Student: The target is the regulatory protein RecX from Katanobacteria, possibly just one domain: MIENKKLNFKILDKVINFLSYRIRSSKEVSDRMGIYLTKEKISEGEKEAVKSWINAELKSLGMIDDHKFATTFVEEKAHSKKPLSKLAIKNYLFKRGISKEIIEDVLKDYTKTYEMASAMIIAEKKLGIMRKGLDKITVKRKLISYLIGKGFSPESVYAVVDTKFKVK

The starting design is this minibinder: QSSFFDDDDELTEEKNIILRKMIYFFYYIMKSPEKALNIINRYFDPDSEAKEEGFELLERMMSQ

Folding the sequences together gives this model.
Amino acid sequence: MIENKKLNFKILDKVINFLSYRIRSSKEVSDRMGIYLTKEKISEGEKEAVKSWINAELKSLGMIDDHKFATTFVEEKAHSKKPLSKLAIKNYLFKRGISKEIIEDVLKDYTKTYEMASAMIIAEKKLGIMRKGLDKITVKRKLISYLIGKGFSPESVYAVVDTKFKVK
Amino acid sequence: QSSFFDDDDELTEEKNIILRKMIYFFYYIMKSPEKALNIINRYFDPDSEAKEEGFELLERMMSQ
């Protein structure tokens, strides 16, 4: 009984240290608790009970909030010099366990115009570091491939390329 | 299931250390002095030195 409470405090302390660097998603915290528990000599059922209890307590205290995690990430990227495509944001949040509903909500105001502007910023940075001496067709092809790989919509990619190359 | 912050004299120091880290989290990470103050008011033992130290910690953070 006291030993279980000591384990709970030990794990909670490590989790709060993890939270002190930045806001975390519920999945990030759960995954990190799994790591902390690997060296504890308790059953898998007991490990799940500890994780479940700490996760519930942190949610109740407002220290875990997936909606706040998602909005914070989107706001940071909106002010970034290296913006992300809508698809890249969705994938990042999905990998961190953010629900489809929250992802849709935090991206509801992400416009096609904003995606085009973001693609232009990324394209200009990529053009600035490309090898000199490549012919125009090769540069265009490499840029298209790069922007698609970053998750930008075909509409945004072709708008950027049309603007930069005036190609028909 | 009971809160880790329930009375248990054997774990009082651990509880207080964690509560002070929660003040830090809400103030700096969540950017909410109000939630940091709520931690102090709700979870430290009433009339305790630990509660007064919690207020002093928050005051120092706010005077940066």

How does it sit?

Tutor: Its opening loop sets Phe4 against the target's Phe9, Leu12, Trp53 and Glu57. Its first helix, from Ile18 to Met30, follows the target's surface from Phe9 to Ile23 and reaches Leu61 through Met63. Its second helix rests Tyr43 on the target's Leu61. However believable, all structures and binding effects here are computed, not measured.

Student: What do Ser3→Leu and Ile18→Arg do to the binder?

Tutor: Predicted affinity is essentially unchanged, so neither is kept. In the first helix, Arg18 forms a salt bridge with the target's Asp13, which isoleucine could only lean against. But the loop loses its bridge from Asp8 to the target's Lys5, and Leu3 finds no lasting partner. Gains and losses may cancel.

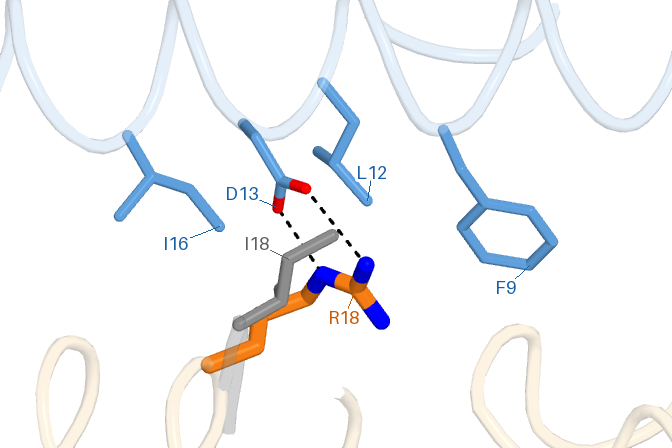
Ile18→Arg beside the target's Phe9, Leu12, Asp13 and Ile16, with the old side chain gray, the new orange and the target blue. Throughout, dashed lines are the polar contacts of just the one model drawn; the description keeps to bonds found in a majority of the models.

Student: And Ile18→Arg with Phe25→Ile and Tyr43→Gly?

Tutor: This candidate ranks better and becomes the best design so far, carrying all three forward. Arg18 bridges to the target's Asp13 while its long stem lies along Phe9, Leu12 and Ile16. Ile25 retains phenylalanine's contacts with the target's Leu19 and Met63 and adds Ile16 and Ser20. Gly43 gives up the target's Leu61, which binder Phe4 and Phe26 now reach. No edit can take sole credit.

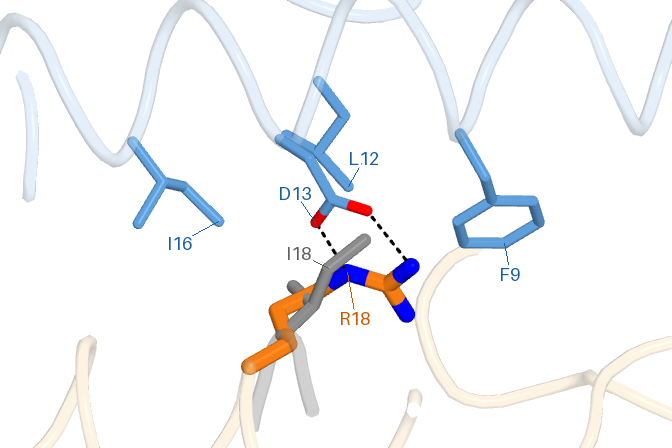
Ile18→Arg among the target's Phe9, Leu12, Asp13 and Ile16.

Student: What about Tyr24→Arg, Lys35→Asp and Arg42→Asn?

Tutor: The predicted loss is large, and the binder cannot be placed reliably. Lys35, in the second helix, had rested on the target's Gly62, while Tyr24 and Arg42 only grazed Ser20 and Leu61. Such light contacts don't explain the drop.

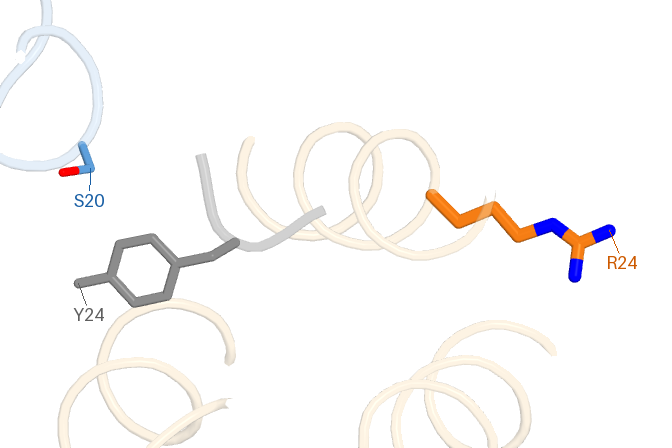
Tyr24→Arg near the target's Ser20, overlaid on the earlier design's pose.

Student: How do Met22→Leu and Arg42→Ala fare?

Tutor: Predicted binding is much weaker, with no trustworthy arrangement. Met22 had nestled against the target's Ile16 and Met63. Branched leucine may fit there less well than flexible methionine, though losing Arg42 could also matter.

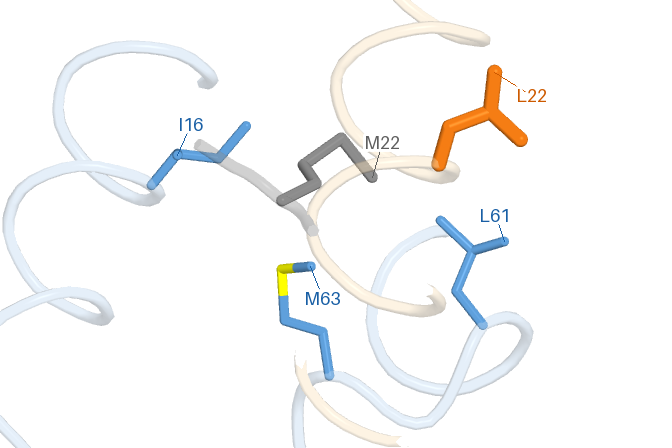
Met22→Leu by the target's Ile16, Leu61 and Met63, superimposed on the earlier pose.

Student: What happens with Phe4→Leu and Asp6→Phe in the loop?

Tutor: The ranking hardly moves, and neither is adopted. Leu4 meets the target's Leu12, Trp53, Glu57 and Leu61 just as phenylalanine did, suggesting an aromatic ring is dispensable. Position 6 stays off the target either way.

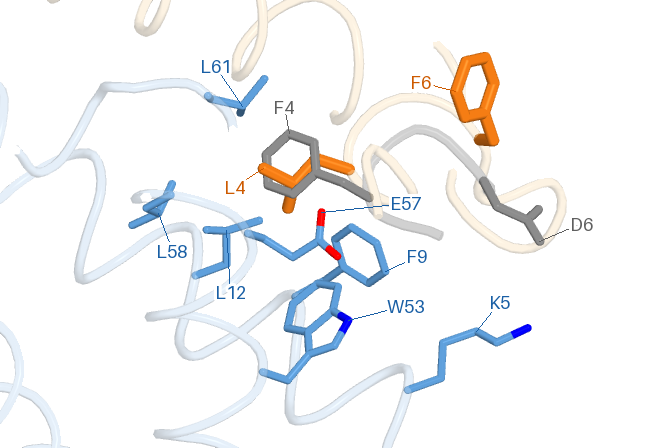
Phe4→Leu and Asp6→Phe, with target residues including Leu12, Trp53, Glu57 and Leu61.

Student: And Phe4→Leu paired with Asp7→Ser?

Tutor: Predicted affinity increases, and both edits enter the best design so far. Leu4 holds the same patch and adds a backbone hydrogen bond to the target's Glu57. Ser7 settles against the target's Phe9, where Asp7 had no stable contact, and binder Ile39 reaches Leu61. Since Leu4 brought no gain alongside Phe6, the small, uncharged serine may be what helps, alone or through the pairing.

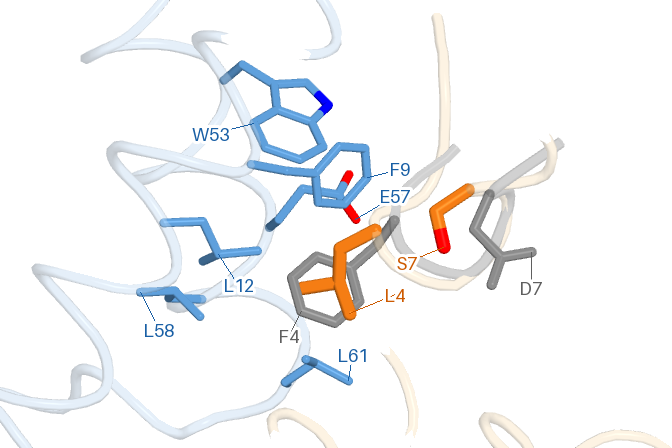
Phe4→Leu and Asp7→Ser, with target residues including Phe9, Trp53, Glu57 and Leu61.

Student: What of Ser7→Asp, Glu10→Leu and Arg18→Gln?

Tutor: The candidate ranks far worse. Gln18 hydrogen-bonds to the target's Asp13 but lacks arginine's charge and loses Phe9, Leu12 and Ile16. That plausibly outweighs the new salt bridges, from Asp7 to the target's Lys5 and from Lys21 to Asp13. Leu10 touches the target's Phe9, as glutamate did.

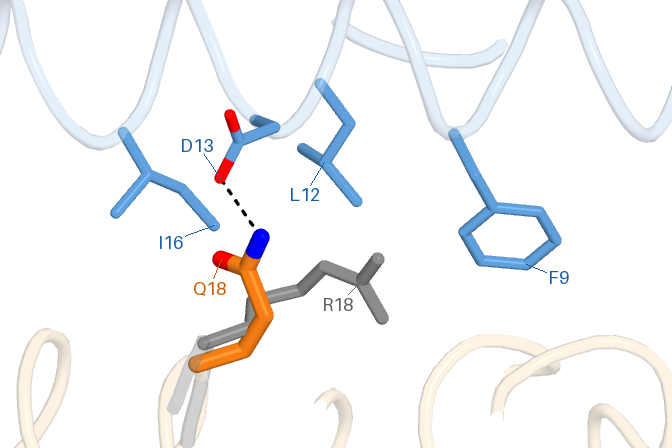
Arg18→Gln with the target's Phe9, Leu12, Asp13 and Ile16.

Student: How about Ser2→Gly, Ser3→Leu and Phe26→Met?

Tutor: Predicted affinity decreases sharply. Phe26's ring had spanned the target's Leu61, Gly62 and Met63, whereas slimmer methionine retains only Met63. In the loop, position 2 loses its backbone hydrogen bond to the target's Trp53, and Leu3 merely brushes Glu57. Either loss could contribute.

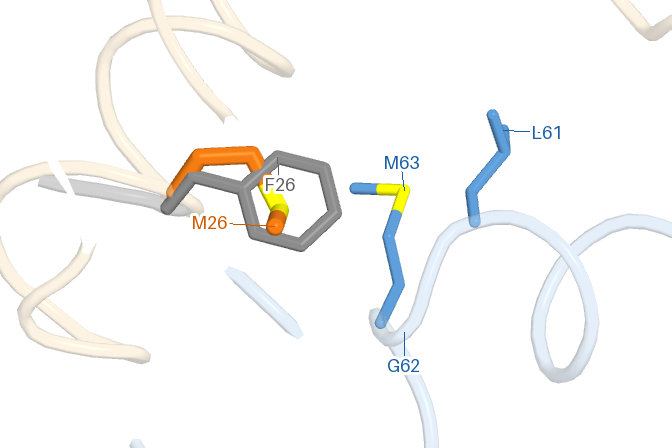
Phe26→Met beside the target's Leu61, Gly62 and Met63.

Student: What follows from Phe5→Tyr and Arg42→Phe?

Tutor: A large predicted loss. Phe5 had leaned on the target's Leu61, but neither new residue holds on to the target. Leu4's hydrogen bond and Ile39's contact also disappear. Tyrosine's hydroxyl may be unwelcome beside greasy Leu61, though the edits aren't separated.

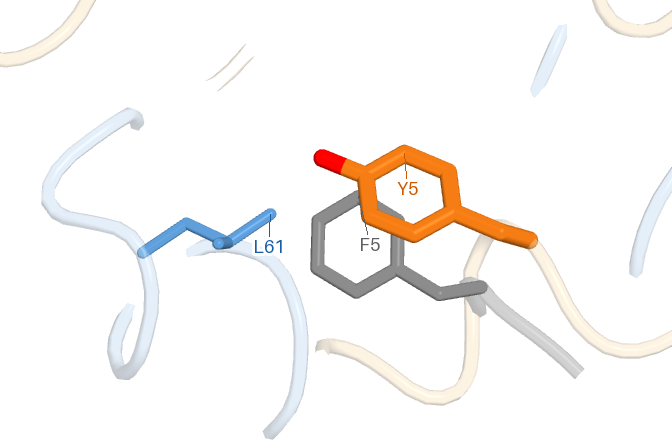
Phe5→Tyr near the target's Leu61.

Student: Suppose we take Arg18→Glu, Phe26→Trp and Lys35→Gly?

Tutor: The design is predicted to bind far more weakly, and its placement is uncertain. Glu18 would put negative charge where arginine paired with the target's Asp13. Tryptophan might crowd the target's Leu61 through Met63, and glycine might loosen the binder's second helix.

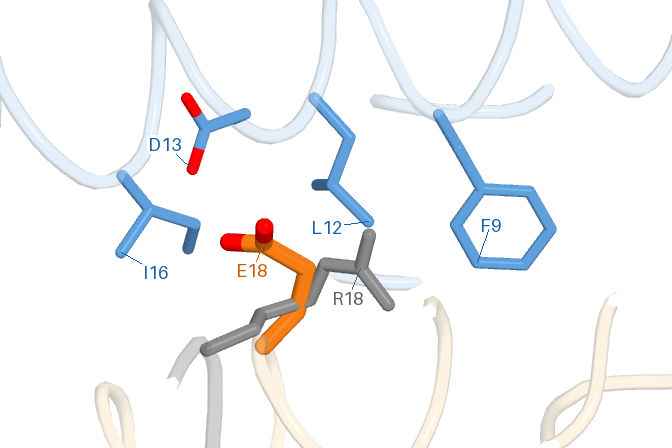
Arg18→Glu with the target's Phe9, Leu12, Asp13 and Ile16.

Student: And Glu10→Trp with Ile29→Asp?

Tutor: This ranks much worse, without a dependable model of the complex. Ile29, late in the first helix, had fitted against the target's Ser20, Arg22 and Ile23. Aspartate would sacrifice that nonpolar fit, even with an arginine nearby. Bulky Trp10 could also disturb the loop beside the target's Phe9.

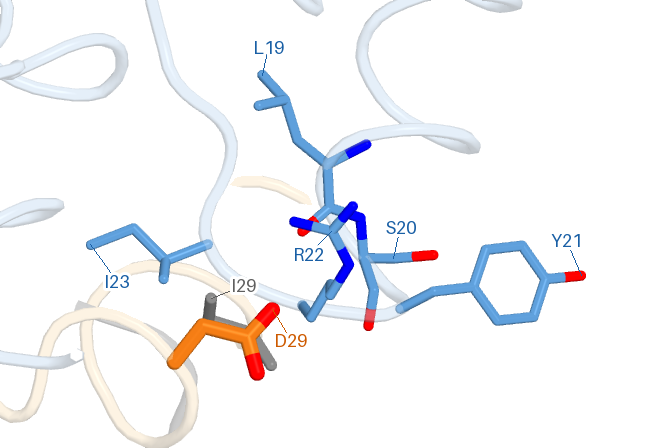
Ile29→Asp by the target's Ser20, Arg22 and Ile23, laid over the earlier pose.

Student: What do Arg18→Met, Tyr24→Gln and Phe26→Tyr give?

Tutor: Predicted binding is weaker. Met18 preserves arginine's nonpolar contacts but cannot form a salt bridge with the target's Asp13, though binder Lys21 now does. Tyr26 hydrogen-bonds to the backbone of the target's Leu61 but leaves Gly62, and Gln24 is out of contact. Leu4 also slips from the target's Trp53 and Glu57, so the new polar links seem insufficient compensation.

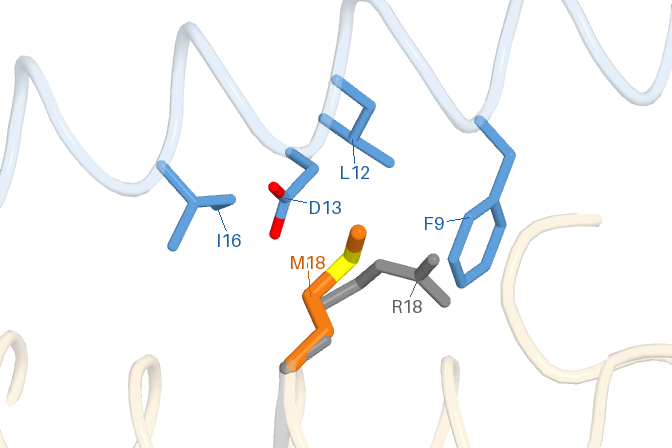
Arg18→Met against the target's Phe9, Leu12, Asp13 and Ile16.

Student: How do Lys21→His, Ile29→Met and Ile39→Leu compare?

Tutor: Predicted affinity falls steeply, and no clear binding position emerges. Lys21 had lain along the target's Ile16 and hydrogen-bonded to Asn17, a reach histidine may lack. The other edits stay hydrophobic but change the shapes presented to the target's Ile23 and Leu61. The culprit is unclear.

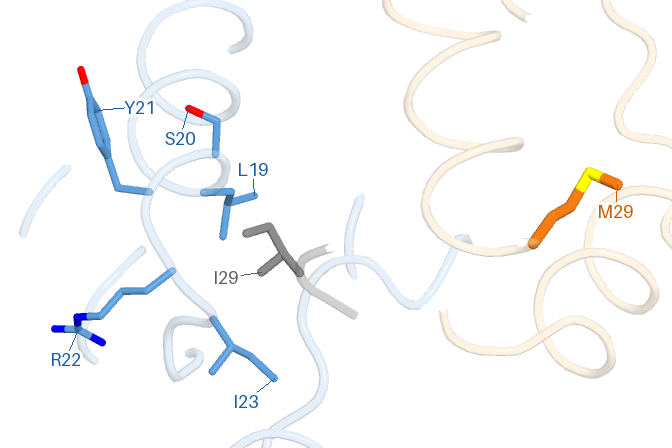
Ile29→Met near the target's Ser20, Arg22 and Ile23, placed on the earlier pose.

Student: What about Ser3→Leu with Asp6→Ile?

Tutor: It ranks worse. Where serine only skimmed the surface, Leu3 now contacts the target's Leu12, Trp53, Glu57, Leu58 and Leu61 and takes over the backbone hydrogen bond to Glu57. But Leu4 loses Trp53 and Glu57, and Ile6 stays unengaged. The leucines appear to compete for one site.

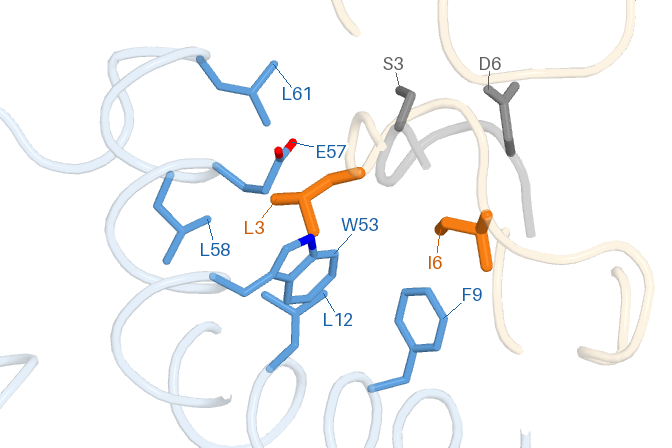
Ser3→Leu and Asp6→Ile near the target's Leu12, Trp53, Glu57 and Leu61, with the old binder laid onto the new pose.

Student: And Leu4→Met, Lys21→Phe and Asn38→Val?

Tutor: There is a heavy predicted loss, and the binder sits differently. Met4 leaves the patch around the target's Trp53, and Phe21 leaves Ile16 and Asn17. Val38, in the second helix, meets the target's Ile16 and Ser20 instead of lying near Leu61. Disturbing loop and helix anchors together may explain the shift.

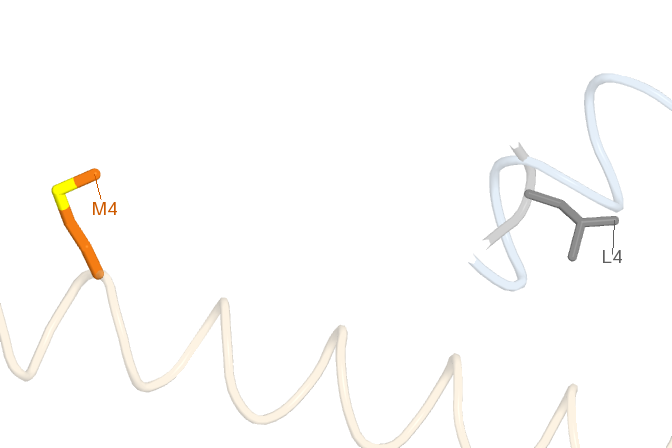
Leu4→Met, with the old binder laid onto the new pose and no target residue close enough to draw.

Student: What do Glu10→Leu and Ile25→Met do?

Tutor: Predicted binding is far weaker. Leu10 stays on the target's Phe9 and removes a like-charge approach to Asp13, yet Ser7 loses Phe9. Met25 keeps the target's Leu19 and Met63 but misses Ile16 and Ser20, suggesting that branched isoleucine fills this spot better. Both candidates containing Leu10 drop sharply, so it may share the blame.

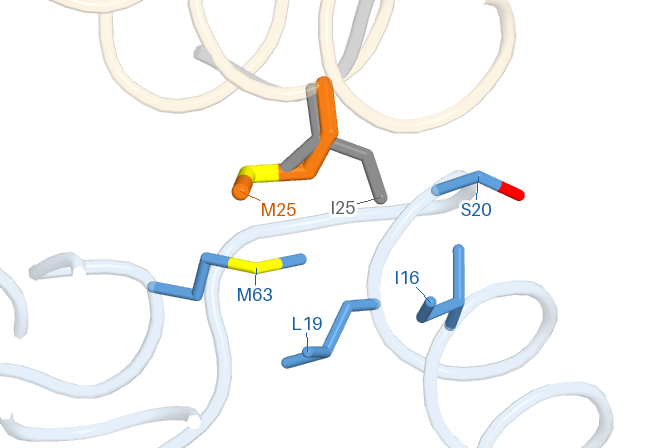
Ile25→Met among the target's Ile16, Leu19, Ser20 and Met63.

Student: Which design comes out on top?

Tutor: The one carrying Phe4→Leu, Asp7→Ser, Ile18→Arg, Phe25→Ile and Tyr43→Gly. It is predicted to bind more tightly than the start, with a confidently modelled interface: QSSLFDSDDELTEEKNIRLRKMIYIFYYIMKSPEKALNIINRGFDPDSEAKEEGFELLERMMSQ

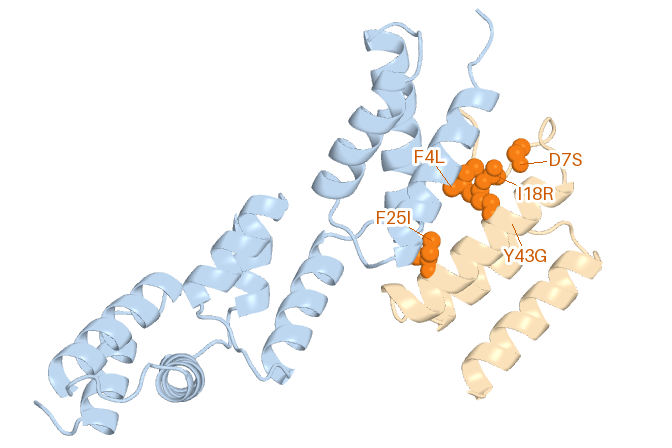
The final complex, target pale blue and binder pale orange, with side chains that differ from the start as orange spheres.

Student: So what does this target want from a binder?

Tutor: The predictions favor a mostly nonpolar helix face, supported by the opening loop. In that loop, they favor Leu4 against the target's Leu12, Trp53 and Glu57, Phe5 on Leu61, and small, neutral Ser7 by Phe9.

On the helix, they favor long, positive side chains at the polar edge: Arg18 for the target's Asp13 and Lys21 for Asn17. Flexible Met22 and branched Ile25 cover the target's Ile16 and Met63, Phe26's ring spans Leu61 through Met63, and Ile29 and Met30 meet Ile23. From the second helix, Ile39 adds to the cover on the target's Leu61.

They disfavor removing the positive charge at binder position 18, adding charge at 29, a rival leucine at 3, and replacing Phe5 or Phe26. Even mild hydrophobic swaps at 22, 25 and 29 accompany large predicted losses. Because the edits come in groups, each preference remains an inference.